Interviewer: How does a nanobody grip an alanine-rich helix, with little but methyl groups to hold, and the polar edge of a neighbouring strand? That is the problem posed by this site on a BON domain-containing protein from Actinomycetes.

The target sequence is: VGVVARRDLLRTLLHDDDVIAAKVRALLDDYAGSRRRWTVEVTGGAVVIGGEFADAAERAVVAALAHTAAGVTDVSLRPATGVRLGWDD

The starting nanobody is: QVQLQESGGGLVQAGGSLRLSCAASGRTSGIELMGWFRQAPGKEREFVATISWDSGSTYYTDSVKGRFTISRDNAKNTVYLQMNSLKPDDTAVYYCAALANISDDPDYYRYKEYWGQGTQVTVSS

The two are predicted to dock like this:
């Protein structure tokens, strides 16, 4: 019984990060198309999405969409720090 | 911890209406969004509708636009899903969800997702 439960957890962890990333990217593409160029990185089911977000509503939708992909355990968003390049202090 | 309690599900004929409620309690201070997801038997969980905690901005999946309306009562920490013109394809367990930002960094958002227990909606033809 306990061994079966642990094997089920291992099968959950076998959701390939590349498969998760592809699903998340597809969901984001359906939402925004080419309007946004978000990056998607997945490690052990933890998703990090980077790029520009218009407002809090867009951040919330992106996070909610990412959470629909099977195998996702955590969603983080890393907004771009700015559009200027270099040492623009 | 955030605790979510759904209510309002049931059996309804196609074309009918239901109103779902979800009350949030516990450590609600970090919630940035509440929303509804659904899962039909044998299918993956599907996004339905969200509402931003502060702004009230809403977003809907295409299949429910014009039929479902999400709303919030700020005083009661409760969100509602008004479901009109229901179709058999809307049959599912509906889950309330809350997304809380647990990051202290204003330039970095880490979301933890909290789920209710689900409420069954069955739409008969």
């Amino acid at each position: 019984v306990g061994v079966v439960a642990r094997r089920d957890l291992l099968r959950t962890l076998l959701h390939d990060d590349d498969v998760i990333a592809a699903k998340v990217r597809a969901l984001l593409d359906d939402y925004a198309g080419s309007r946004r160029r978000w990056t998607v990185e997945v490690t052990g089911g933890a998703v990090v999405i980077g790029g520009e977000f218009a407002d809090a509503a867009e951040r919330a939708v992106v996070a909610a969409l990412a959470h629909t992909a099977a195998g996702v355990t955590d969603v983080s968003l890393r907004p771009a720090t700015g559009v200027r390049l270099g040492w623009d202090d | 911890q955030v605790q979510l309690q759904e209510s309002g599900g049931g059996l309804v004929q196609a074309g009918g209406s239901l109103r779902l409620s979800c009350a949030a309690s516990g450590r609600t201070s970090g919630i940035e969004l509440m929303g509804w997801f659904r899962q039909a038997p044998g299918k993956e969980r599907e996004f339905v509708a969200t509402i931003s905690w502060d702004s009230g901005s809403t977003y809907y999946t295409d299949s429910v636009k014009g039929r479902f309306t999400i709303s919030r009562d700020n005083a009661k920490n409760t969100v509602y899903l008004q479901m009109n013109s229901l179709k058999p394809d809307d049959t599912a367990v509906y889950y309330c969800a809350a997304l809380a930002n647990i990051s202290d960094d204003p330039d970095y958002y880490r979301y933890k997702e909290y789920w209710g227990q689900g409420t069954q909606v069955t739409v008969s033809s």

Designer: All structures and binding changes here are computed predictions, with nothing measured in a lab. Numbering runs sequentially along each chain, without an antibody scheme. Every edit is to the nanobody, starting from the best design so far, the template.

Interviewer: Take Y59M, Y109N and R110K together. Y59 in CDR2 touches target Y31 and V61. In CDR3, Y109 meets target R59 and P79 and pairs backbones with L77, while R110 forms a salt bridge with target D74. How does this mutant compare with the template?

Designer: It falls short in predicted affinity. Its pose is too uncertain to describe new contacts. Losing aromatic surface may hurt, but no single edit can be blamed.

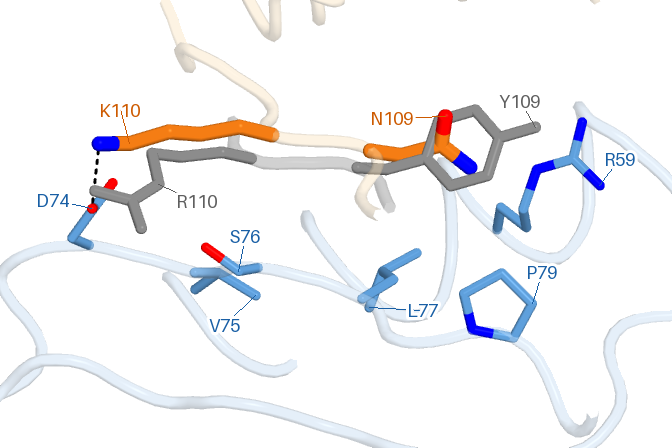
Y109N and R110K near target R59, D74, L77 and P79, with old side chains gray, new ones orange and target residues blue. Throughout, dashed lines are the polar contacts of just the one model drawn; the text counts only contacts that most of the models share.

Interviewer: Is binding preserved with Y59F alone, which removes the hydroxyl from the ring against target Y31 and V61?

Designer: Essentially preserved, in the prediction, and the template stays. The hydroxyl may be dispensable, though this pose is also unreliable.

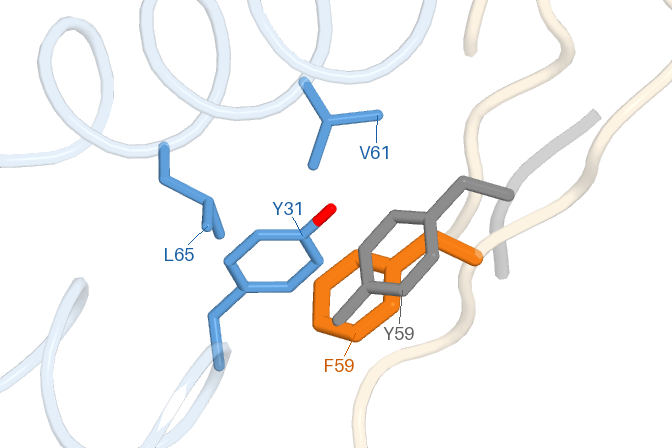
Y59F near target Y31, V61 and L65.

Interviewer: L99 in CDR3 rests on target A63, A64 and H67. Explain briefly how L99I changes binding.

Designer: It boosts predicted binding and becomes the template. Of those partners I99 keeps only A64, while binder L33 gains target V61. Branching nearer the backbone may let the helix settle differently.

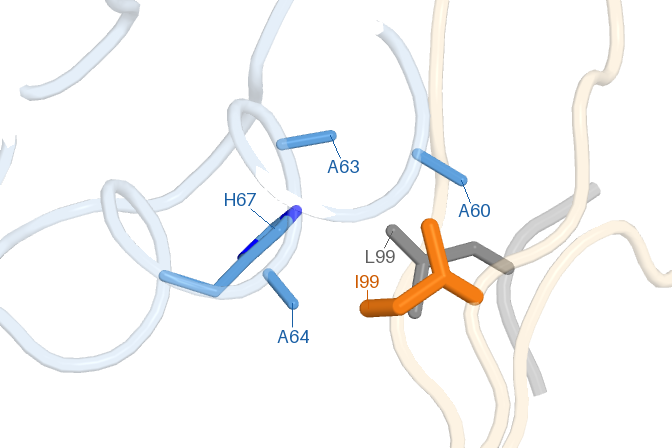
L99I near target A60, A63, A64 and H67.

Interviewer: E113 in CDR3 lies against target H67 and hydrogen-bonds to it. How does E113M compare?

Designer: It is predicted to outperform the template by far, and is carried forward. M113 covers target A64 as well as H67, and binder I99 picks up target A63. A flexible, nonpolar chain probably suits this patch better than a carboxylate, which is costly to strip of water.

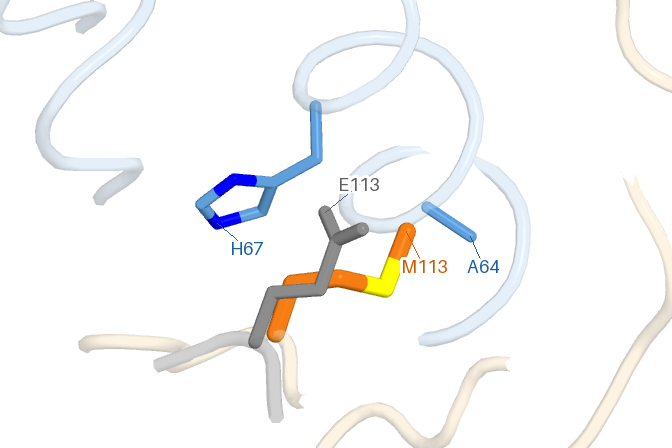
E113M near target A64 and H67.

Interviewer: D107 in CDR3 only grazes target L77, R78, P79 and T81. Does D107Y preserve binding?

Designer: Modelled binding is preserved and improved, so this is the new template. Y107 reaches target V83. Binder P106 and Y109 engage target R84, and Y109 bonds to the backbone of target L85, although binder Y108 loses its hydrogen bond to target S76. The ring may help draw this target loop against CDR3.

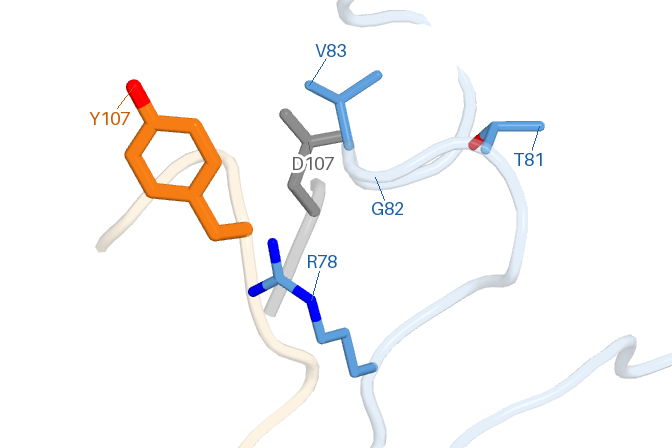
D107Y near target R78, T81, G82 and V83.

Interviewer: What do L33I, D105Q and P106S do together? L33 in CDR1 touches target A60 and V61. In CDR3, D105 and P106 make backbone hydrogen bonds to target R84, and P106 leans on target W87.

Designer: They erode predicted binding severely. I33 keeps both helix partners, but Q105 and S106 make no lasting contact, and binder Y107 leaves target V83. Losing proline's rigidity could loosen CDR3, though the edits aren't separated here.

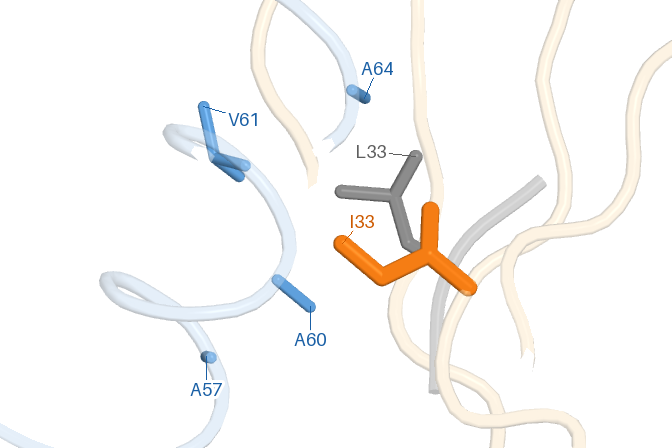
L33I near target A57, A60, V61 and A64.

Interviewer: Y111 in CDR3 sits against target R59, A63 and L77, and pairs backbones with V75. How does Y111D measure up?

Designer: It falls far short in the prediction. D111 keeps the backbone pairing and target A63, and adds a salt bridge to target R59 and a backbone bond to H67, but loses L77. Apparently a charge pair cannot replace nonpolar bulk between helix and strand.

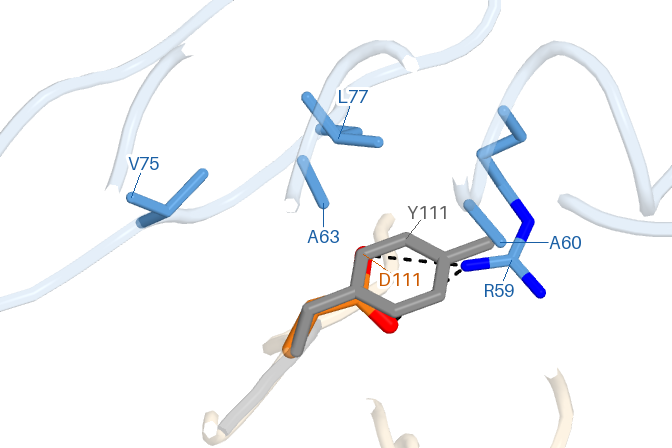
Y111D near target R59, A63, V75 and L77.

Interviewer: I102 in CDR3 has no persistent contact with the target. Is binding preserved with I102V?

Designer: Yes, computed binding is about the same, so the template stands. Valine also stays clear of the target, which probably explains why the trim matters little.

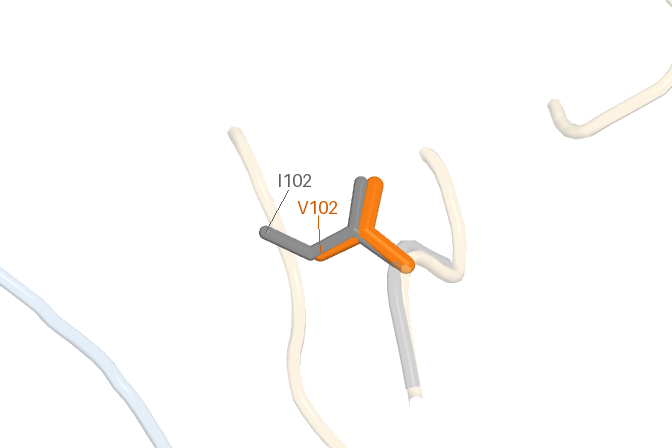
I102V, with no target residue close enough to draw.

Interviewer: Explain the effect of I31T, S52L and I99L. I31 in CDR1 has no stable partner, S52 in CDR2 just brushes target A57, and I99 now touches target A60, A63 and A64.

Designer: They boost predicted binding, and all three enter the template. T31 remains unengaged, L52 settles on target A57, and L99 keeps target A60 and A63. Binder L33 gains target A64, and framework R45 bonds to the backbone of target H67 and T68. Added nonpolar coverage may help, but credit belongs to the set. Leucine's return also cautions against calling isoleucine generally better at 99.

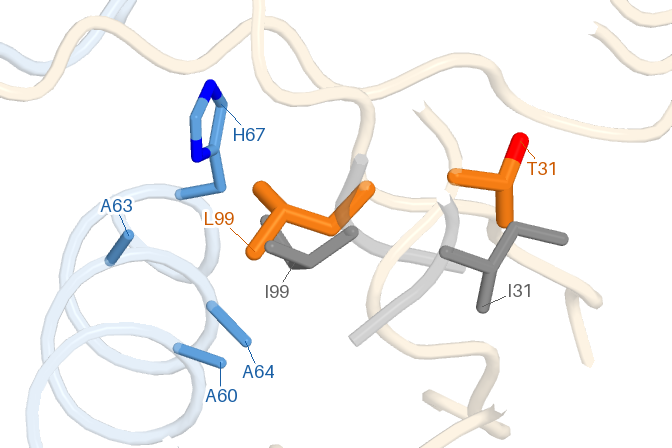
I99L and I31T, shown with target A60, A63, A64 and H67.

Interviewer: M113 covers target A64 and H67, with a backbone bond to the latter. How does the M113S mutant compare?

Designer: Its expected affinity falls far below the template's. Serine touches only target H67, and binder L33 loses target V61 and A64. Serine seems too short and polar for the patch, and a restored salt bridge from binder R110 to target D74 doesn't compensate.

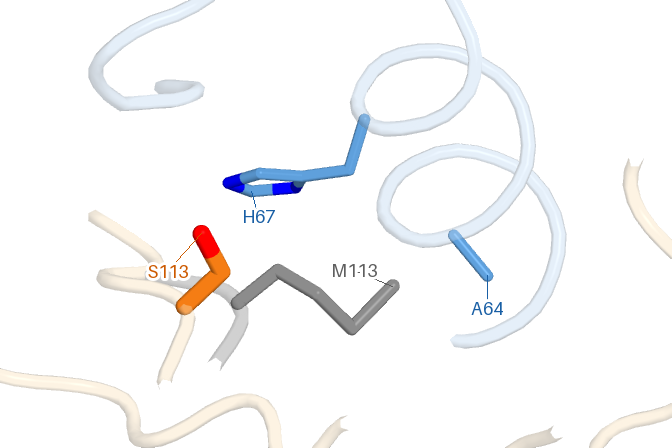
M113S near target A64 and H67.

Interviewer: L52 rests on target A57. Does binding hold with L52V?

Designer: It is predicted to hold about level, and the template keeps leucine. Valine still reaches target A57, so a smaller aliphatic group seems sufficient.

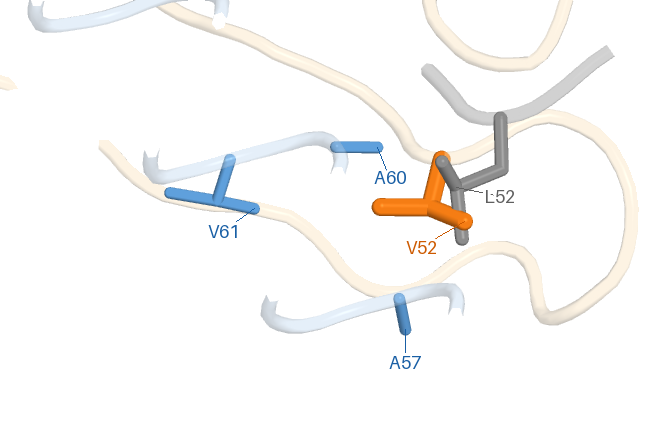
L52V near target A57, A60 and V61.

Interviewer: How do P106F, Y108F and Y111L change binding? P106 holds target R84 and W87. Y108 touches target V48, S76 and R78, hydrogen-bonding to R78 and R84. Y111 meets target A63, V75 and L77.

Designer: They erode modelled binding. F106 merely skims target L85, and F108 retains only packing against target R78. L111 keeps the tyrosine's partners and adds a backbone bond to target H67. That suggests trouble at 106 or 108, without isolating either.

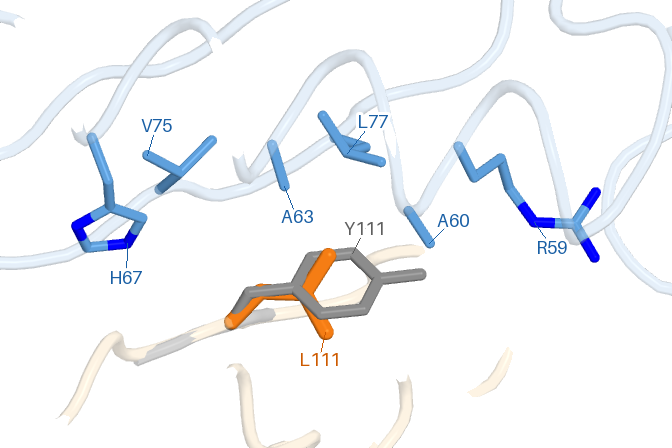
Y111L near target A63, H67, V75 and L77.

Interviewer: D105 bonds through its backbone to target R84. Where does D105S stand against the template?

Designer: It matches closely in predicted affinity and isn't adopted. Serine makes the same bond, which presumably needs no carboxylate.

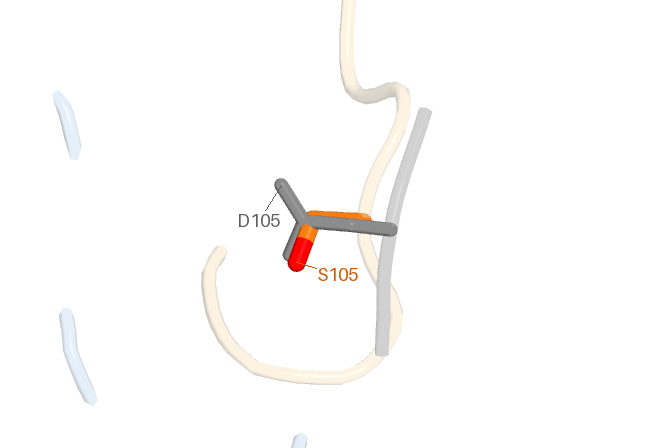
D105S, with no target residue close enough to draw.

Interviewer: L33 now nestles among target A60, V61 and A64. Is binding preserved with L33F?

Designer: No, the prediction is a large reduction. F33 loses target V61. In the framework, R45 loses its bonds to target H67 and T68, and F47 leaves target L65. The rigid ring may prop the helix away.

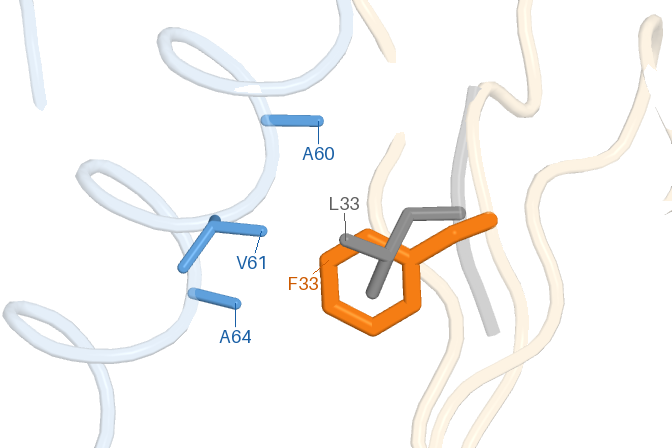
L33F near target A60, V61 and A64.

Interviewer: Return to M113, on target A64 and H67. What does M113H do?

Designer: It sharply erodes computed binding. Histidine touches target H67 but misses A64, as glutamate and serine do, and binder L33 loses target V61 and A64. Nonpolar reach to that alanine looks like methionine's advantage.

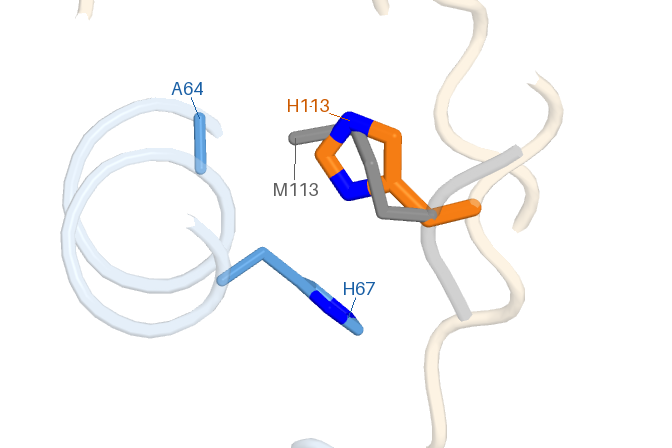
M113H near target A64 and H67.

Interviewer: How does L33Y compare, again replacing the leucine on target A60, V61 and A64?

Designer: It is predicted to fall far short. Y33 keeps target A60 and V61 but loses A64, and the same framework contacts disappear as with phenylalanine. Both rings are probably too bulky here.

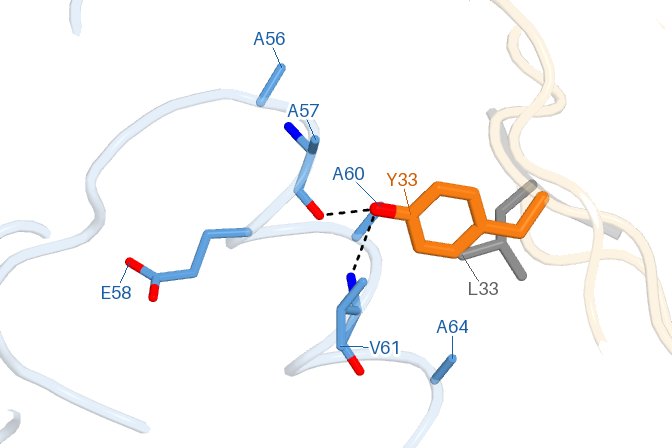
L33Y near target A57, A60, V61 and A64.

Interviewer: Which design comes out best overall?

Designer: The template carrying I31T, S52L, D107Y and E113M, with leucine restored at 99. Its predicted binding is far better than the start's, and its interface is modelled with confidence.

Its sequence is: QVQLQESGGGLVQAGGSLRLSCAASGRTSGTELMGWFRQAPGKEREFVATILWDSGSTYYTDSVKGRFTISRDNAKNTVYLQMNSLKPDDTAVYYCAALANISDDPYYYRYKMYWGQGTQVTVSS

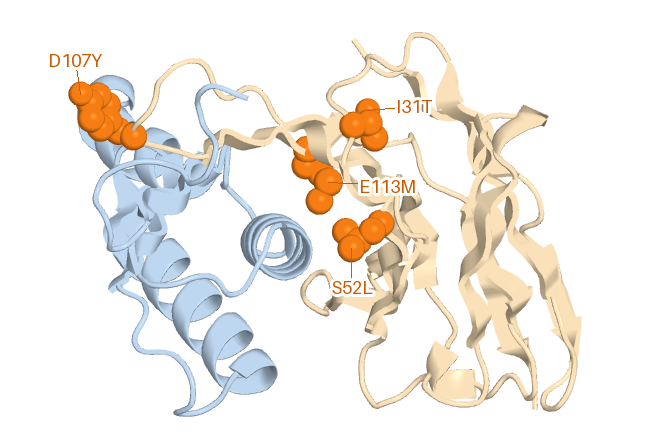
The whole final complex, with the target pale blue, the binder pale orange and side chains that differ from the start as orange spheres.

Interviewer: What does this target want from a binder?

Designer: Along the helix, the predictions favor fitted, nonpolar side chains. The clearest cases are binder methionine 113, spanning target A64 and H67, and leucine 33, against target A60, V61 and A64. Leucine or valine serves at binder 52, and leucine or isoleucine at 99, with framework F37, R45 and F47 in support.

Along the strand, they favor backbone pairing from binder Y109 and Y111 to target L77 and V75, with nonpolar bulk at 111. Binder P106 and Y108 look worth keeping, though they change only in combinations. Tyrosine is favored over aspartate at 107, even though its contact with target V83 doesn't persist in the final model. Binder 102 and 105 tolerate valine and serine respectively.

The predictions argue against aromatic rings at 33, polar replacements at 113, and trading the ring at 111 for a salt bridge.